# Nanobody swaps against a YlxR family protein

The target is a YlxR family protein from Actinomycetota: MGPERTCIGCRRRTPQAELARISWSDPDGGGQGGLVVGRGGVGRGAWLHPDVGCAEALRPGALARALRRPLTDGQVAALLTAWPPR

The starting nanobody, numbered sequentially along its chain, is: QVQLVESGGGLVQAGGSLRLSCAASGSTFSDKVMGWYRQAPGKERELVAAIGPGRARSYYADSVKGRFTISRDNAKNTVYLQMNSLKPEDTAVYYCAARRLTSYYQYWGQGTQVTVSS

Backbone model:
């Protein structure tokens, strides 16, 4: 029984193991950071079911609010065109 | 490493069409999100269209919806941008880009110039 997180798409509390983690990564510090999917990231994460339904349920700005950083529409869209992650 | 080479840019009159191609070499192409970005003089680079791996969804910027189509051919490791009903506002350097979801790193091509005359 692992920790639970709220999916930012459907807003249901869910065991973390069932969700994909999205975070901001800028390891070079050069301002060329981006959104990444995976459990190895440091810092604040957002959690989303790895299915198309929750990606489509994601409200505008929800990911930026969850990560507490501004994101462009393109950054969000580029990530979501590949949803669900494998 | 992935290398990306764009082609198909050029000068075209308003209302015309161009097809851009981006050939990828290096690591697995089929697992990548592919995108076309453009940058006009004095403006920031903007995402024009993106296509995910596999039978993936596509994204289009509002300014190009209905006129541009992104597609990919995984057998040829190539992504395309079909640009129809071109307008002078579409004038820019167009860049192909690729990334995996598990890495923030985006590979870029060197760009191809598209110029639309009125």
């Amino acid at each position: 029984m692992g920790p639970e997180r709220t999916c930012i798409g459907c807003r249901r509390r869910t065991p973390q193991a069932e969700l994909a983690r999205i975070s901001w990564s800028d390891p070079d510090g050069g301002g060329q950071g981006g959104l990444v999917v995976g459990r190895g990231g440091v810092g604040r994460g957002a959690w989303l079911h790895p299915d198309v339904g929750c990606a489509e349920a994601l409200r505008p700005g929800a990911l930026a609010r969850a990560l507490r950083r501004p994101l462009t529409d393109g950054q969000v869209a580029a990530l979501l065109t590949a949803w669900p992650p494998r | 490493q992935v290398q990306l080479v764009e082609s198909g840019g050029g000068l075209v009159q308003a209302g015309g069409s161009l097809r851009l191609s981006c050939a990828a070499s290096g690591s697995t192409f089929s697992d990548k999100v592919m995108g076309w970005y453009r940058q006009a003089p004095g403006k920031e680079r903007e995402l024009v269209a993106a296509i995910g791996p596999g039978r993936a969804r596509s994204y289009y910027a509002d300014s190009v919806k209905g006129r541009f189509t992104i597609s990919r051919d995984n057998a040829k490791n190539t992504v395309y941008l079909q640009m129809n009903s071109l307008k002078p506002e579409d004038t820019a350097v167009y860049y192909c880009a690729a990334r995996r979801l598990t890495s923030y790193y985006q590979y870029w091509g060197q760009g191809t110039q598209v110029t639309v005359s009125s």

All structures and binding effects here are model predictions, and experiments might show something different.

## Trial 1: L101F

Q: In the binder's CDR3, L101 forms a backbone-to-backbone hydrogen bond with target V37 and nestles against V37, L79, A82 and P85. How does phenylalanine fare here?

A: The swap is predicted to be very harmful, and no reliable binding pose emerges. Both residues are hydrophobic, so shape may be the difficulty. The starting design remains the reference, the best so far.

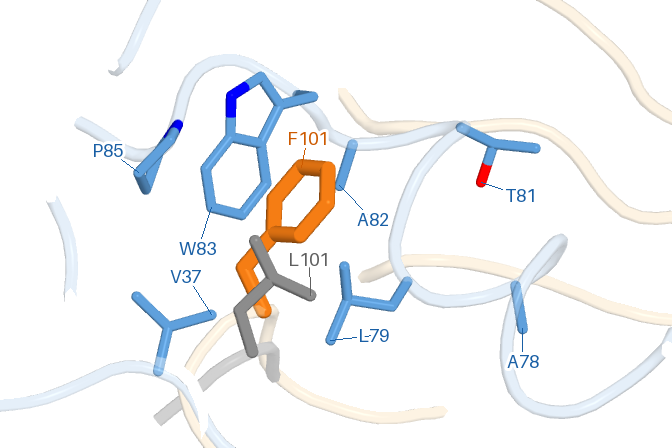
L101F laid onto the earlier pose, with the old side chain gray, the new one orange and target residues including V37, L79 and A82 blue. Only one of the repeated predictions is pictured each time, with dashes for its possible hydrogen bonds; the text follows the consensus of the predictions, so the two can differ.

## Trial 2: V33I and A56S

Q: Binder V33 in CDR1 only grazes target A78, T81 and A82, while A56 in CDR2 brushes T81. What happens with isoleucine and serine, respectively?

A: The pair is predicted to be helpful and becomes the reference. I33 settles against target A82, and S56 makes no lasting contact. Target T81 also gains a hydrogen bond from the backbone of binder G52 and contact with binder R57. Isoleucine's extra carbon may help it reach the target helix, but neither swap is tested alone.

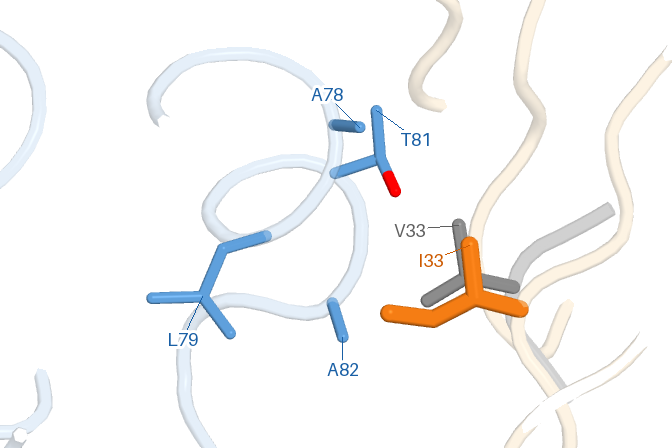
V33I beside target A78, L79, T81 and A82.

## Trial 3: L101F and Y104P

Q: Binder L101 still sits against target V37, L79, A82 and P85, and its CDR3 neighbor Y104 rests on target P27, G33 and G34. What about phenylalanine at 101 with proline at 104?

A: Together they are predicted to be harmful, so neither is kept. F101 retains leucine's contacts, and P104 adds target S25 and V36. In CDR2, however, G52 and R57 let go of target T81 and Y59 leaves target G74, moving to T81 as R57 meets target V52. That rearrangement may outweigh the local gains.

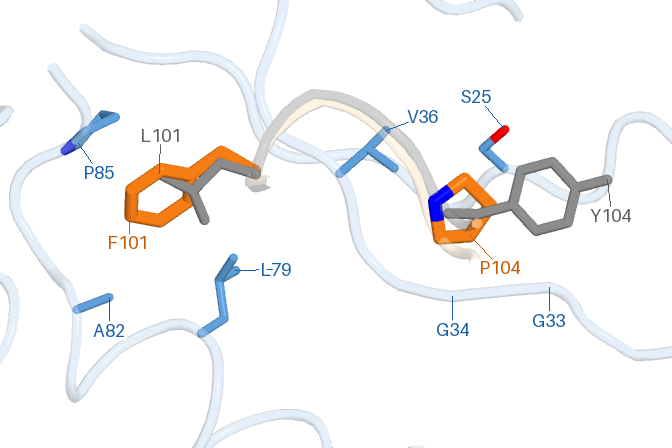
L101F and Y104P with target S25, G33, G34, V36, L79, A82 and P85.

## Trial 4: L101F

Q: What does L101F do by itself in the current reference, where leucine holds target V37, L79, A82 and P85?

A: The prediction is that it is harmful, and leucine stays. The binder shifts: F101 picks up target A78 and W83 but loses P85 and the backbone bond to V37. Binder G52 also loses its bond to target T81. The ring may be accommodated at the expense of these hydrogen bonds.

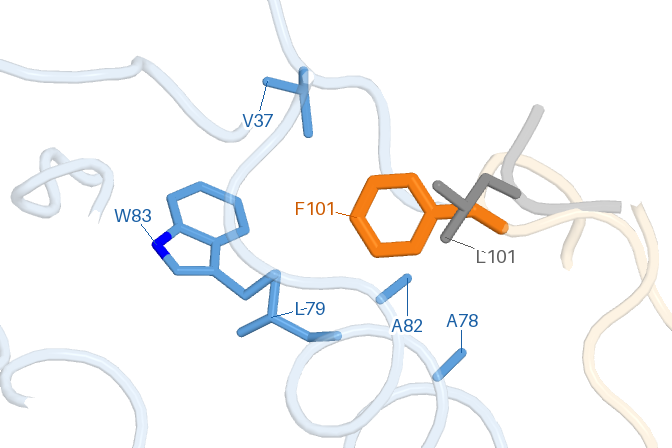
L101F, with the old binder laid onto the new pose, near target V37, A78, L79, A82 and W83.

## Trial 5: K32Y

Q: Binder K32 in CDR1 has no persistent partner on the target. Does tyrosine make a difference?

A: This swap is predicted to be harmless but brings no gain, so the reference stands. Y32 finds no stable contact either, which probably explains why trading a charge for a ring matters so little.

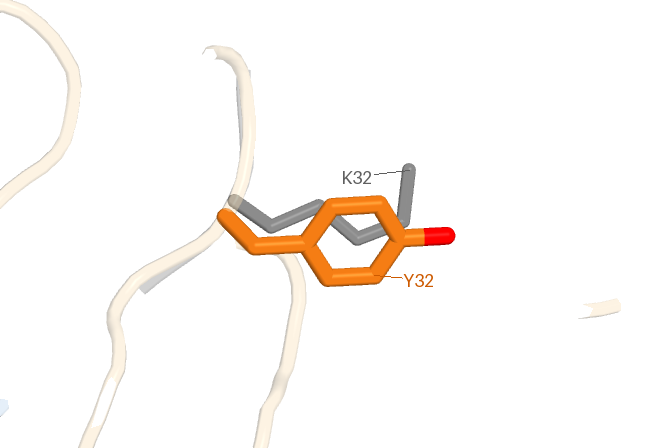
K32Y, with no target residue near enough to be drawn.

## Trial 6: S58T and L101F

Q: Binder S58 in CDR2 skims target T81, while L101 lies against target V37, L79, A82 and P85. What follows from pairing threonine at 58 with phenylalanine at 101?

A: The combination is predicted to be severely harmful and is dropped. It yields no trustworthy pose to inspect. F101 is the likelier cause, given its showing alone.

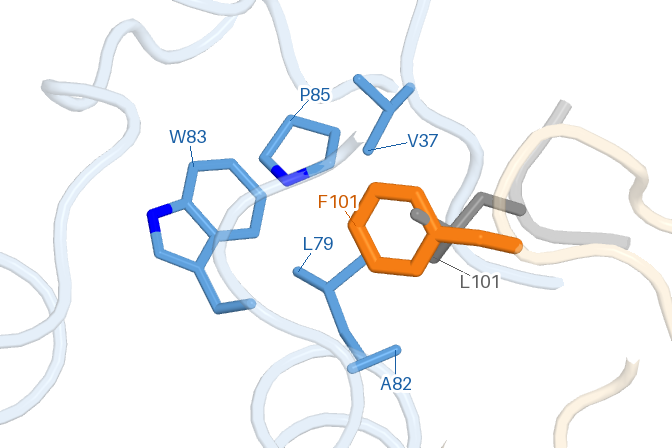
L101F with target V37, L79, A82, W83 and P85.

## Trial 7: A50V and Y59L

Q: In the binder's CDR2, A50 touches target A78, and Y59 covers target G74 and A77. How do valine at 50 and leucine at 59 suit this helix?

A: They are predicted to be harmful, leaving the reference unchanged. V50 adds target A77, while L59 trades G74 for L80 and T81. Meanwhile binder G52 and R57 lose their hold on target T81. The branched side chains may reseat CDR2 less favorably, though their effects cannot be separated.

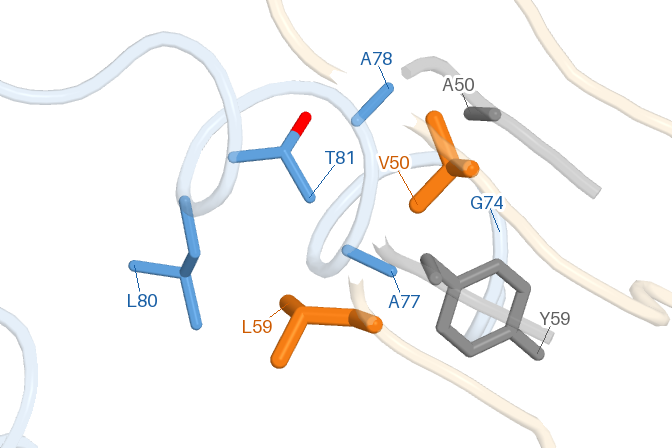
Y59L and A50V along target G74, A77, A78, L80 and T81.

## Trial 8: G52L and S58G

Q: Binder G52 hydrogen-bonds through its backbone to target T81, which S58 only brushes. What if 52 becomes leucine and 58 becomes glycine?

A: This pair is predicted to be very harmful and is set aside, with no dependable pose found. Glycine allows a backbone to approach closely, so leucine could crowd the helix. Glycine at 58 might also loosen CDR2.

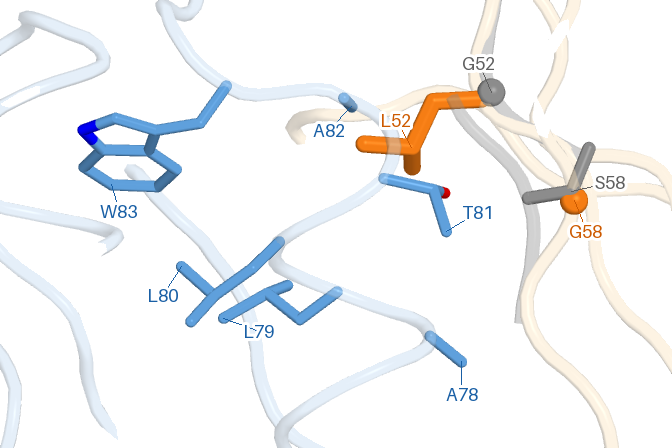
G52L and S58G laid onto the earlier pose, beside target residues A78 through W83.

## Trial 9: S58T

Q: Binder S58 has only its glancing contact with target T81. What does threonine do there alone?

A: It is predicted to be harmless, with no advantage, and serine stays. T58 touches T81 just as lightly, so the added methyl seems to matter little. This strengthens the case against F101 in trial 6.

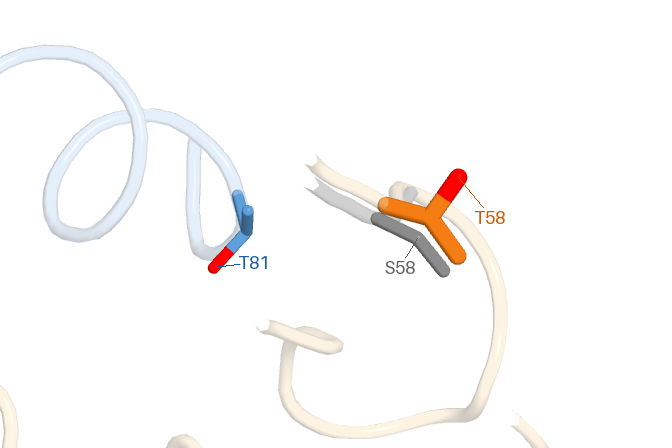
S58T next to target T81.

## Trial 10: P53K

Q: Binder P53 in CDR2 leans on target A82. How does lysine compare?

A: Lysine is predicted to be strongly harmful and is not kept. K53 loses A82 and only grazes target R86, while binder Y104 slips off target G33 and G34. A flexible, charged side chain probably covers alanine poorly, and the nearby arginine may repel it.

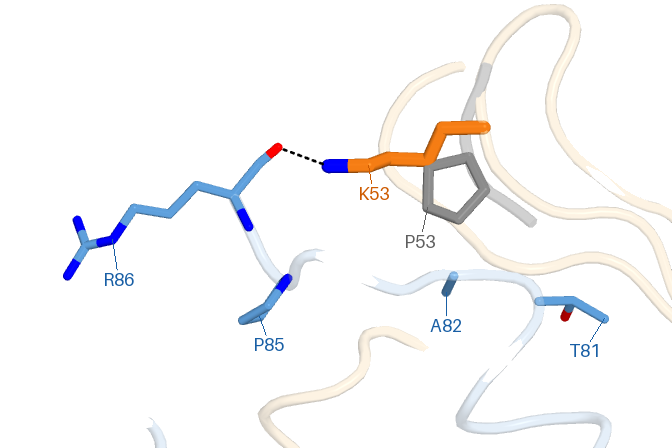
P53K near target T81, A82, P85 and R86.

## Trial 11: P53W

Q: What if that same proline, resting on target A82, becomes tryptophan?

A: The swap is predicted to be harmless, though no better, so proline remains. W53 keeps A82, lies against target R86 and hydrogen-bonds to the backbone of target A82 and P84. Covering A82 may matter more than side-chain size, and the added contacts bring no evident benefit.

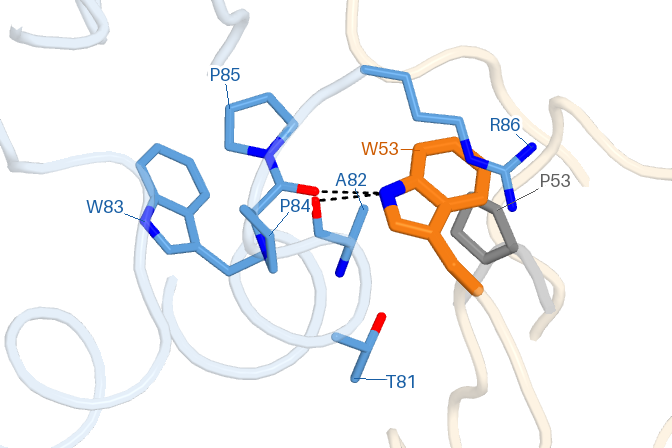
W at position 53 in the P53W swap, beside target residues T81 through R86.

## Trial 12: R57F

Q: Binder R57 in CDR2 hydrogen-bonds to the backbone of target L80 and lies across T81. What does phenylalanine do in its place?

A: It is predicted to be very harmful, giving no credible pose, and arginine stays. Backbone carbonyls near the end of a helix are good partners for arginine. Phenylalanine's side chain cannot donate a hydrogen bond, which may explain the loss.

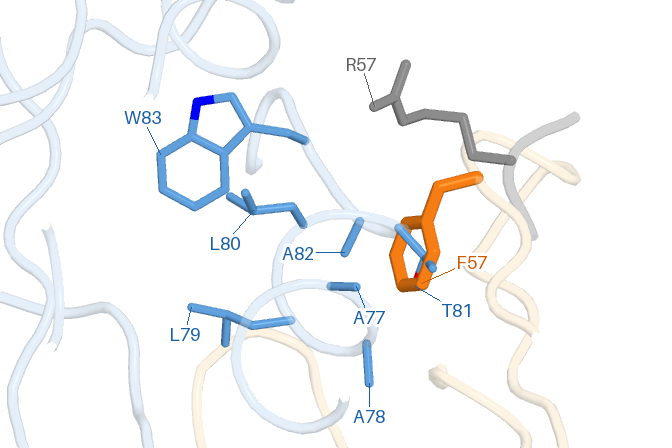
R57F laid onto the earlier pose, beside target residues A77 through W83.

## Trial 13: Y104P

Q: Binder Y104 contacts target P27, G33 and G34. How does proline fare as the only swap?

A: Proline is predicted to be helpful and enters the reference. It keeps those contacts and adds S25 and V36 on the target's strands. Its compact ring may fit closely against this glycine-rich surface while stiffening CDR3. The setback in trial 3 therefore likely comes from F101.

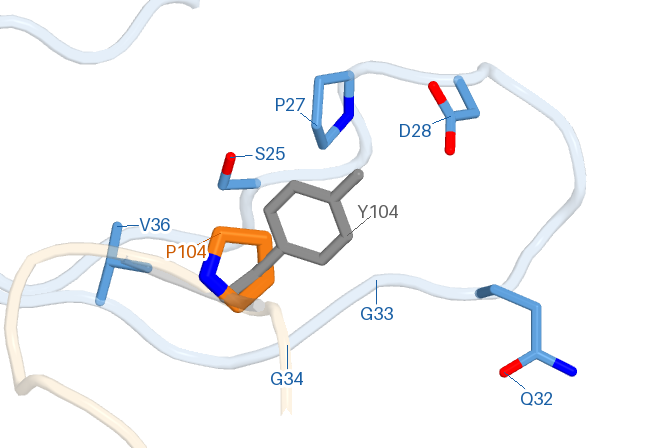
Y104P with target S25, P27, G33, G34 and V36 among the surrounding residues.

## Trial 14: Y59N

Q: Binder Y59 lies over target G74 and A77. What is the effect of a smaller, polar asparagine?

A: The effect is predicted to be harmful, so the reference holds. N59 leaves G74, touches A77 and T81, and hydrogen-bonds to the backbone of A77. That bond may not repay the cost of shedding water from a polar amide, though the contacts alone do not settle this.

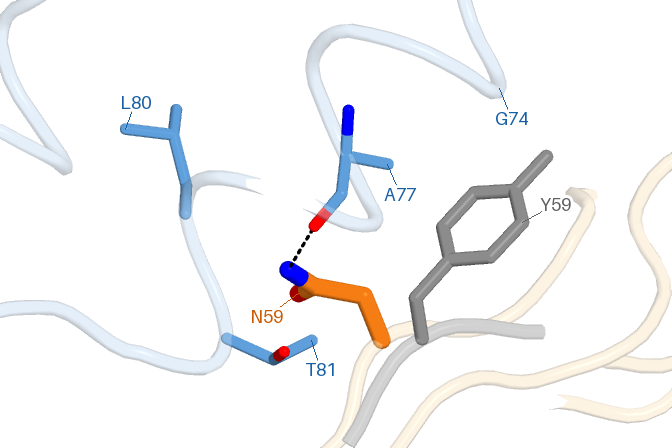
Y59N with target G74, A77, L80 and T81.

## Trial 15: Y59A and R99K

Q: Binder Y59 again starts on target G74 and A77, while R99 in CDR3 hydrogen-bonds to the backbone of target L35. What comes of alanine at 59 with lysine at 99?

A: These swaps are predicted to be helpful, and both join the reference. A59 retains only A77, and K99 preserves the bond to L35. Binder I33 gains target A78 and L79, and binder R57 adds a bond to the backbone of target W83. Trimming the side chains may let the binder settle closer, but the credit belongs to the pair.

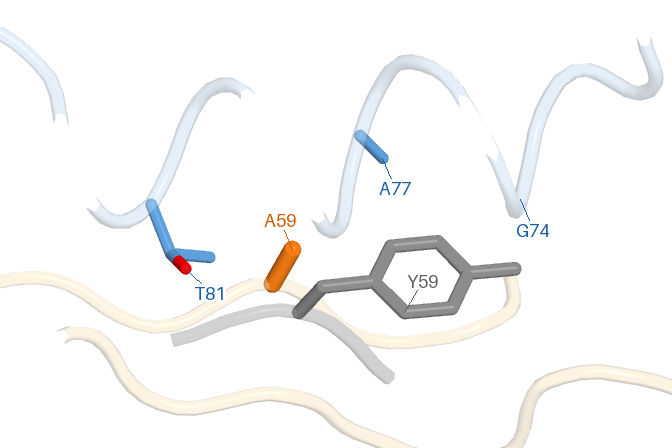
Y59A beside target G74, A77 and T81.

## Trial 16: L101Y

Q: Binder L101 still bonds to the backbone of target V37 and touches V37, L79, A82 and P85. What does tyrosine do here?

A: Tyrosine is predicted to be harmless, without improving on leucine, which stays. Y101 keeps the V37 bond, loses L79 and hydrogen-bonds to the backbone of target R86. An aromatic ring can therefore fit. Its hydroxyl may compensate in a way phenylalanine cannot, although the reference has also changed since those trials.

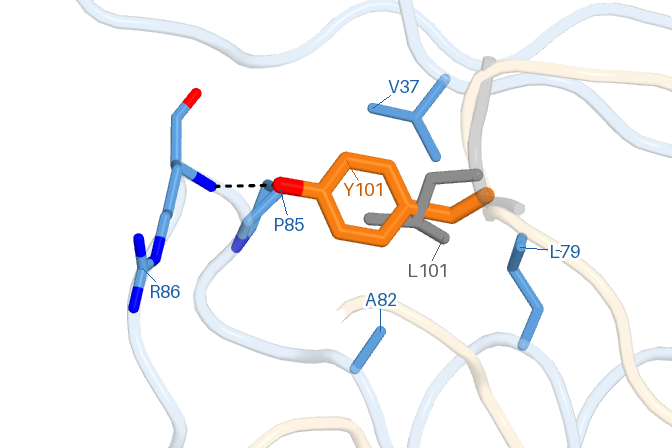
L101Y with target V37, L79, A82, P85 and R86.

## The final design

The best design comes from trial 15 and carries V33I, A56S, Y59A, R99K and Y104P. It is predicted to bind far better than the start, with a confidently modelled interface.

Its sequence is: QVQLVESGGGLVQAGGSLRLSCAASGSTFSDKIMGWYRQAPGKERELVAAIGPGRSRSAYADSVKGRFTISRDNAKNTVYLQMNSLKPEDTAVYYCAAKRLTSPYQYWGQGTQVTVSS

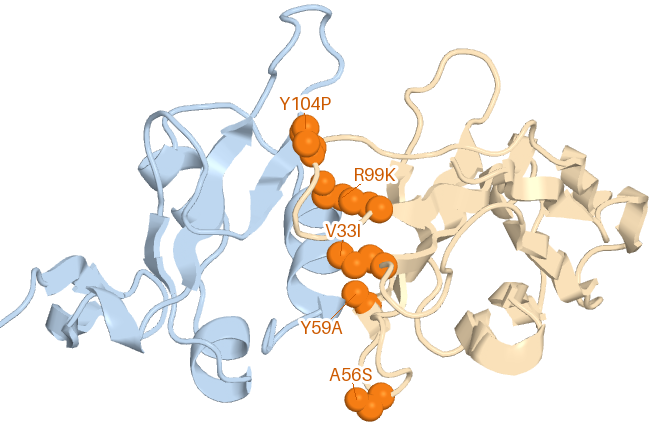
The final complex, with the target pale blue, the binder pale orange and side chains that differ from the start shown as orange spheres.

## What this target wants

Along the target's strands, the predictions favor compact hydrophobic side chains and hydrogen bonds to the backbone. Binder L101 pairs with target V37 while reaching L79, A82 and P85. Binder P104 fits the patch around target S25, G34 and V36, and a basic residue at binder 99 bonds to target L35.

Against the target helix, the favored design places nonpolar I33, A50, P53 and A59 over target A77, A78, L79 and A82. Binder G52 bonds to target T81, and R57 to the backbone of target L80 and W83. Binder positions 32 and 58 appear to contribute little.

The predictions argue against phenylalanine at binder 57 or 101, lysine at 53 and asparagine at 59, and against the pairs A50V with Y59L and G52L with S58G. They favor added contacts only when the existing hold on both helix and strands survives.